Shaping a nanobody against Listeria YopX

The nanobody in this story covers a patch of beta strands on a YopX protein domain-containing protein from Listeria. Aromatic side chains and small serines share this surface, bordered by loops and helices that carry both acidic and basic residues.

The target: MIRINDLWNREELLIKNGIHFSDGSGVEVEISYYPVPDIKKGHYFSFLDVYKEDQENMTKIDVFKEIKLSNGFYCCVGEGSYGSEGFVAYLDERKNLLWVLYSETSNPFVNIMEECEGIVVAESSANFKIRLDVNKPTSLILK

The starting nanobody: QVQLVESGGGLVQPGRSLRLSCAASGYTGIYYYMAWYRQAPGKQRELVASIHLFLPTEYADSVKGRFTISRDNGKNTVYLQMNSLKPEDTAVYYCNVGLSDYWGQGTQVTVSS

Computed backbone of the complex, before any changes:
Amino acid sequence: MIRINDLWNREELLIKNGIHFSDGSGVEVEISYYPVPDIKKGHYFSFLDVYKEDQENMTKIDVFKEIKLSNGFYCCVGEGSYGSEGFVAYLDERKNLLWVLYSETSNPFVNIMEECEGIVVAESSANFKIRLDVNKPTSLILK
Amino acid sequence: QVQLVESGGGLVQPGRSLRLSCAASGYTGIYYYMAWYRQAPGKQRELVASIHLFLPTEYADSVKGRFTISRDNGKNTVYLQMNSLKPEDTAVYYCNVGLSDYWGQGTQVTVSS
Repeated sequence: MIRINDLWNREELLIKNGIHFSDGSGVEVEISYYPVPDIKKGHYFSFLDVYKEDQENMTKIDVFKEIKLSNGFYCCVGEGSYGSEGFVAYLDERKNLLWVLYSETSNPFVNIMEECEGIVVAESSANFKIRLDVNKPTSLILK
Repeated sequence: QVQLVESGGGLVQPGRSLRLSCAASGYTGIYYYMAWYRQAPGKQRELVASIHLFLPTEYADSVKGRFTISRDNGKNTVYLQMNSLKPEDTAVYYCNVGLSDYWGQGTQVTVSS
């Protein structure tokens, strides 16, 4: 059975707006920045259901920046292969994926920093930032 | 390989309580999502309750106020406390982790006078 970590290890993500958790659960998240920046959260989704519906609806990713956090875990940011995609990923101490925020519309995330313990700020090439708690990524807000 | 073992079902009279448990093994990662589903004879499997580390707990309308889902993260175990049981709660109860298609054998709950 294919898992999200298998895709991640192949540098791939499903094209599904939201936070993808390593257990295969997810929550829809839509990031818009025009006319004003906004984040909307939606329904749960299943990795398996999305994958079975269209196994070819994937993007190849490139990491632009990776940082080691104060807790010894990692965050990384980057883009997909289709124009306006961006992602923010949280990895454990062995760099196994814990969750990834993916957006078709955020544009690439090109920078990330740890603002304080467990709180990161990721910068989009579209000139907005998101701030989130790595231990509660659903807390994400525009900054 | 993930293995799910449901337990705690039984035959009870209406108005009584049962507590179900489900142990997930064979996976060393984090389960963010855990849930209970049920399937009565001739019916589709339906969500009863779900719990997520970061998202709101959800209940089917038919069980709100009577059932409570909880979890023990240290043991990868999810529980369902079922109070004020009714004959329409009769079903095989299954747990689910990660919104996967893995299912255990389930545990039978029968509510009959």

All structures and effects here come from computation, and none from experiment. Residues are numbered sequentially along each chain, without antibody numbering, and belong to the nanobody unless assigned to the target. Each variant is made from, and compared with, the best design so far, called the parent.

The first variant combines Y32R and L99Y. In CDR1, Y32 rests against target F21 and D23, with hydrogen bonds to D23 and the backbone of target L98. In CDR3, L99 touches target S25 and S46. Predicted affinity falls sharply. The model cannot place this variant reliably, and either swap could be responsible.

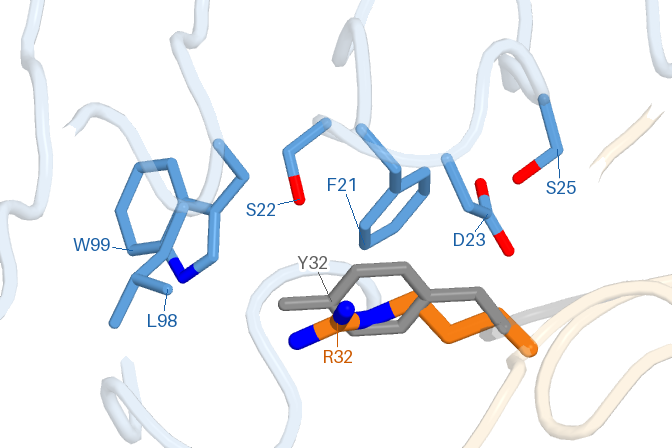
Y32R near target F21, D23 and L98, with the old side chain gray, the new one orange and target residues blue. The close-ups each come from a single predicted structure, whose polar contacts are dashed; the text counts only contacts that most of the models share.

Next, Y32E replaces the same tyrosine, while T28S changes a residue with no lasting target contact. Predicted affinity rises, and this becomes the parent. S28 stays uninvolved, but E32 adds hydrogen bonds to target S22 and the backbone of D23, and F54 gains contact with target W99. These gains may outweigh the cost of placing an acid beside target D23.

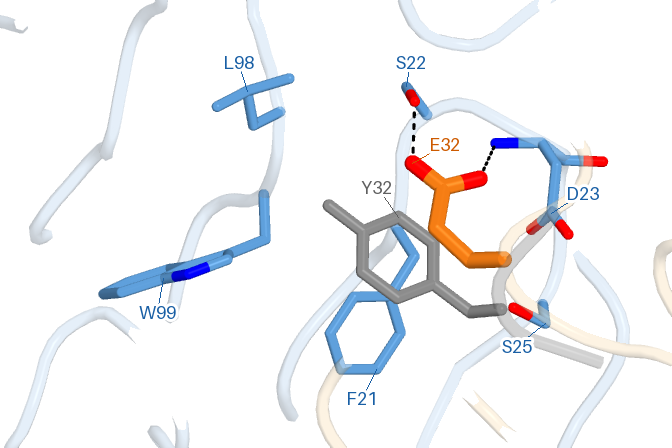
Y32E beside target F21, S22 and D23.

F54L and L55Y alter a hydrophobic pair in CDR2. F54 lies against target F21, Y90, W99, N135 and P137, and L55 against target F21, V27, Y44 and T138. The variant is a far poorer predicted binder, with no trustworthy placement. Leucine may underfill the ring's space, or tyrosine may crowd the neighboring site.

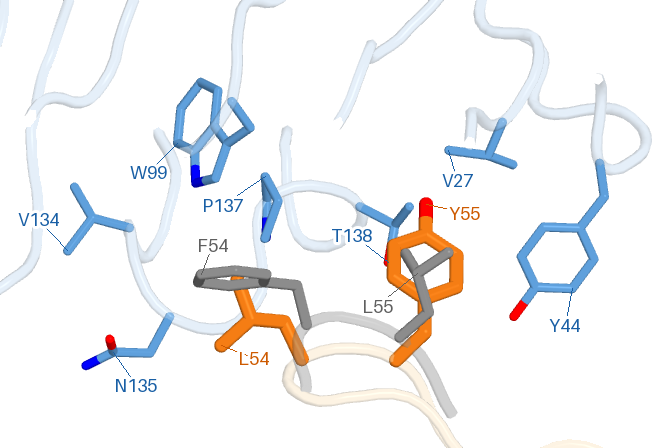
F54L and L55Y laid onto the parent's pose, near target V27, Y44, W99 and P137.

Y31K and H52W come together. Y31 only grazes target D23, while H52 touches target F21 and hydrogen-bonds to S25. The swaps are predicted to weaken binding greatly. K31 remains marginal, W52 sits against target S25 and Y44 without the hydrogen bond, and E32 loses its added hydrogen bonds. The bulky tryptophan may disturb this polar network, though its effect is not isolated.

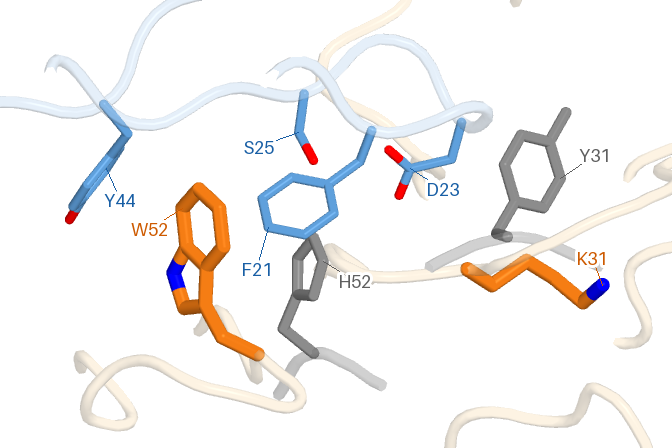
H52W and Y31K with target F21, D23, S25 and Y44.

E32Y restores tyrosine where glutamate bonds to target S22 and D23, and L55D puts an acid where leucine meets target F21, V27, Y44 and T138. This variant is expected to be a weaker binder. Y32 regains target F21 but lacks glutamate's extra bonds. D55 hydrogen-bonds to target T138 and loses its other partners, probably because a carboxylate suits their hydrophobic surface poorly.

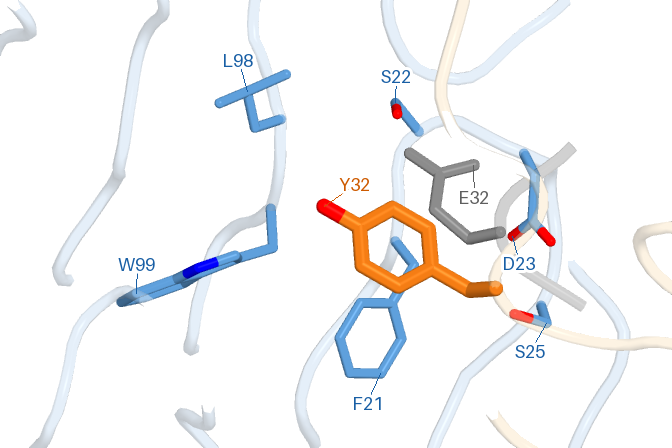
E32Y beside target F21, S22 and D23.

L55V, on its own, shortens that same leucine. Predicted affinity rises, and the swap is carried forward. Valine still reaches target F21, V27, Y44 and T138, and H52 now touches target Y44. The smaller hydrophobic side chain probably lets CDR2 settle more comfortably.

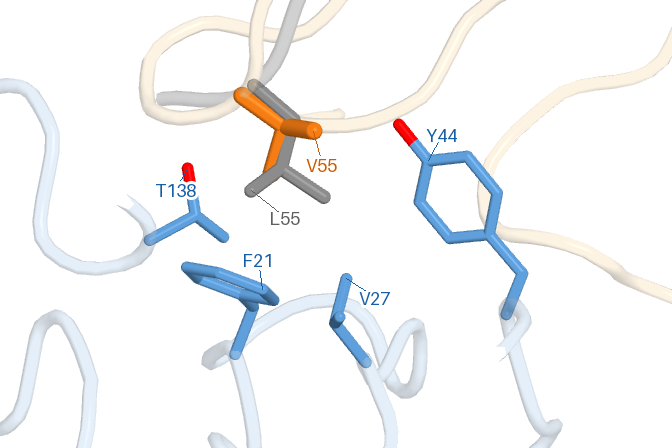
L55V among target F21, V27, Y44 and T138.

Y33V is paired with S50R. Y33 leans on target S25 and Y44, with its backbone bonded to target D23, while S50 just brushes target Y44. By the model, the result is much less likely to bind, and no dependable complex emerges. Losing the ring or accommodating a long, charged arginine could each spoil the fit.

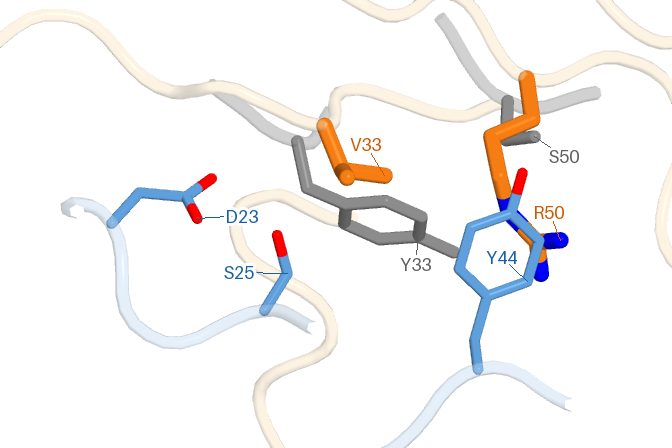
Y33V and S50R near target D23, S25 and Y44.

Y31D changes only the tyrosine that skims target D23. Predicted affinity falls. The new aspartate lies close to that target acid, making repulsion a likely cause. L99 also loses its backbone hydrogen bond to target S46.

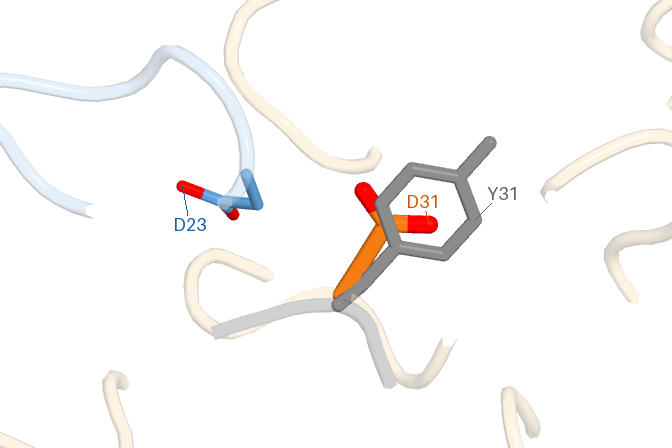
Y31D beside target D23.

Y33H puts a smaller, more polar ring at the contact with target S25 and Y44, and P56L replaces a proline that lightly touches target T138. Predicted binding weakens a great deal. Without a reliable placement, the cause is uncertain: the tyrosine's packing may matter, or the proline may hold CDR2 in shape.

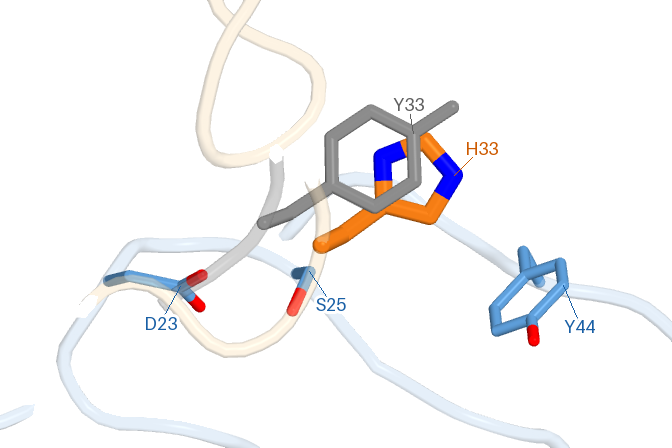
Y33H near target D23, S25 and Y44.

F54P and D101G act on separate loops. F54 contacts target F21, W99, N135 and P137, while D101 forms a salt bridge with target K52. A far weaker binder is expected, and the model finds no convincing arrangement. The swaps remove both a ring and a charge pair, and either could also reshape its loop.

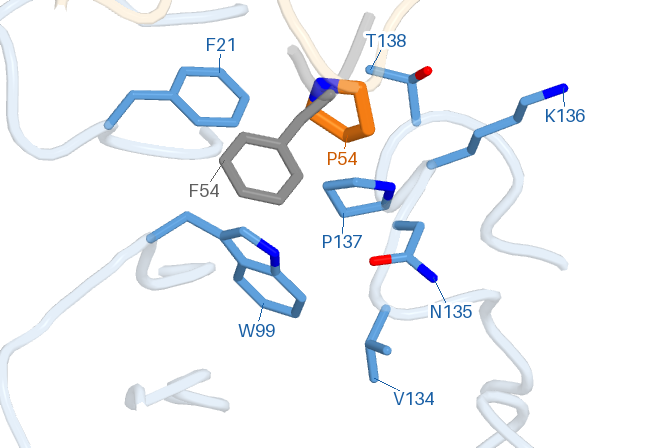
F54P laid onto the parent's pose, near target F21, W99, N135 and P137.

Y31W and P56W place tryptophans at positions that hardly reach target D23 and T138, respectively. Predicted affinity drops steeply. Yet both rings now rest against those partners, and CDR3 gains contacts, including a backbone hydrogen bond from G98 to target S25. The contacts do not explain this result.

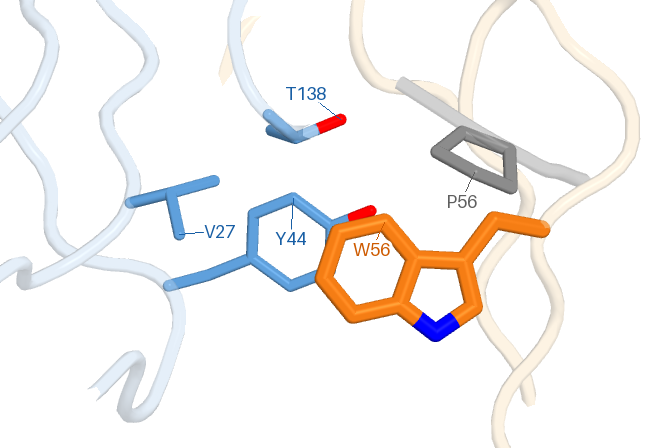
P56W near target V27, Y44 and T138.

E32S shortens the glutamate bonded to target S22 and D23, while S50I enlarges the serine at the edge of target Y44. The variant is a better predicted binder and becomes the parent. S32 keeps only the backbone bond to target D23, I50 presses against target Y44, and V55 loses target V27. Relief of charge repulsion, added hydrophobic contact or both may repay the lost hydrogen bonds.

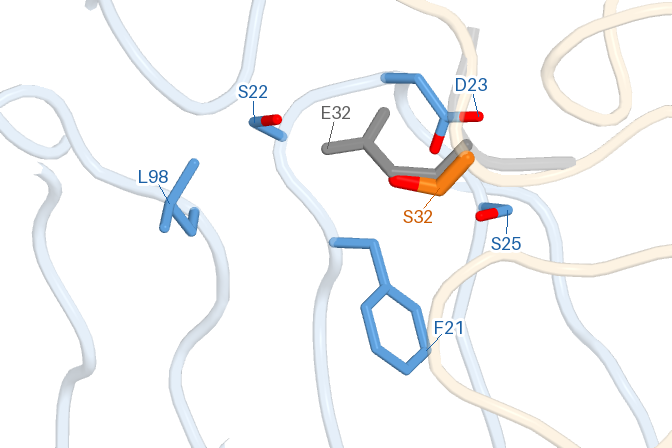
E32S beside target S22 and D23.

F54R puts a charge where the phenyl ring meets target F21, W99, N135 and P137. Its companion, L99I, reshapes the leucine lying along target S25, Y44, F45 and S46. The pair is predicted to weaken binding severely, leaving no credible placement. Arginine probably suits the largely nonpolar site poorly, though isoleucine's different branching could also contribute.

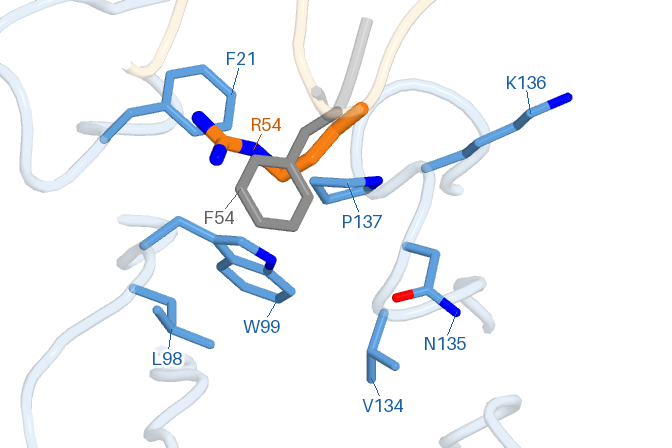
F54R laid onto the parent's pose, near target F21, W99, N135 and P137.

Y27S removes a ring touching target R3, and L53D changes a leucine in faint contact with target N135. Predicted affinity is essentially unchanged, so the parent stays. S27 makes no consistent contact and D53 remains marginal, suggesting that neither position bears much load.

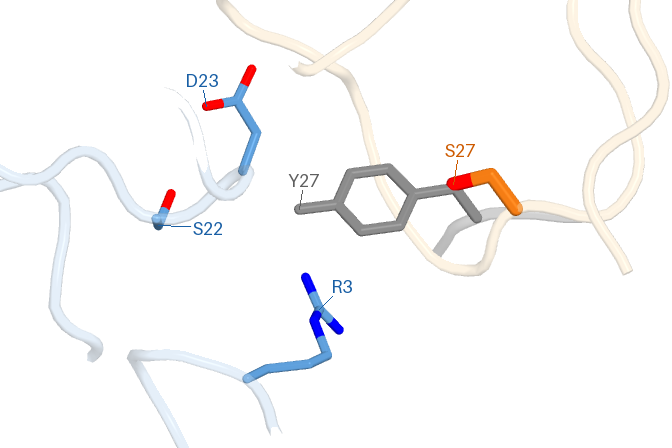
Y27S near target R3, S22 and D23.

Y31I replaces a tyrosine now resting on target D23, and F54Y adds a hydroxyl to the ring facing target F21, W99, N135 and P137. By the model, binding is about as likely as before, and the parent is kept. I31 only grazes its partner, while Y54 preserves the phenylalanine's contacts, consistent with a site that accepts either ring.

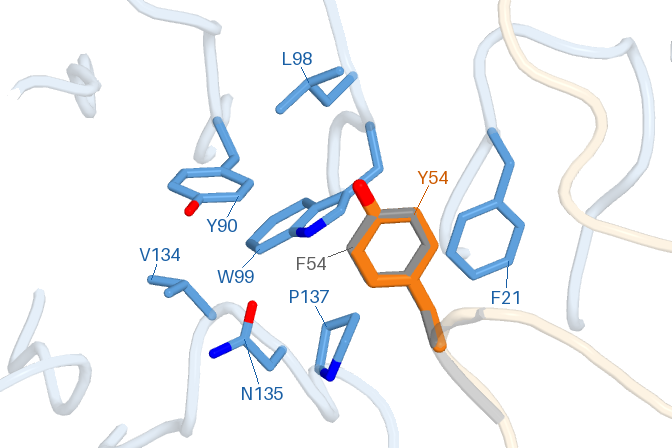
F54Y among target F21, W99, N135 and P137.

The best design overall carries T28S, Y32S, S50I and L55V relative to the start. It is a far better predicted binder, with a confidently modelled interface.

Its sequence: QVQLVESGGGLVQPGRSLRLSCAASGYSGIYSYMAWYRQAPGKQRELVAIIHLFVPTEYADSVKGRFTISRDNGKNTVYLQMNSLKPEDTAVYYCNVGLSDYWGQGTQVTVSS

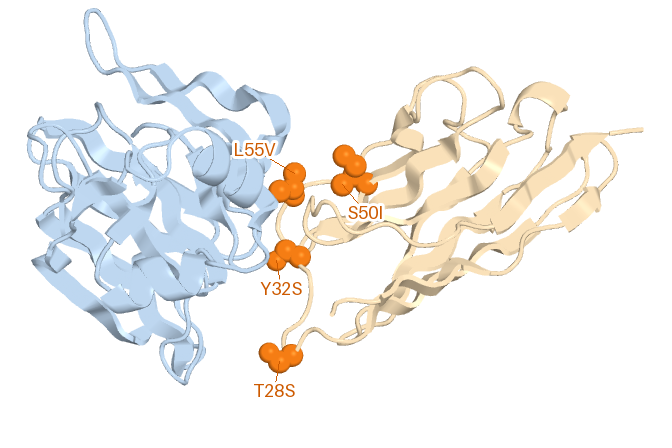
The final complex, with the target pale blue, the nanobody pale orange and side chains that differ from the start as orange spheres.

On this target, the predictions favor hydrophobic side chains sized to fit around target F21 and Y44. That means phenylalanine or tyrosine at nanobody position 54 and a compact valine at 55, the only gain shown by a lone swap. Isoleucine at 50 is favored together with a small, neutral serine at 32, whose backbone still bonds to target D23. The best design also keeps Y33 and H52 against target S25 and Y44, L99 along the strand bearing target S46, and D101 paired with target K52, although these were changed only alongside other swaps.

The predictions disfavor an acid at position 31, next to target D23. With less certainty, because the evidence comes from paired swaps, they also argue against losing the aromatic ring at 54, charge at 50 or 55, arginine at 32, and tryptophan at 31, 52 or 56, even where the extra bulk adds contacts.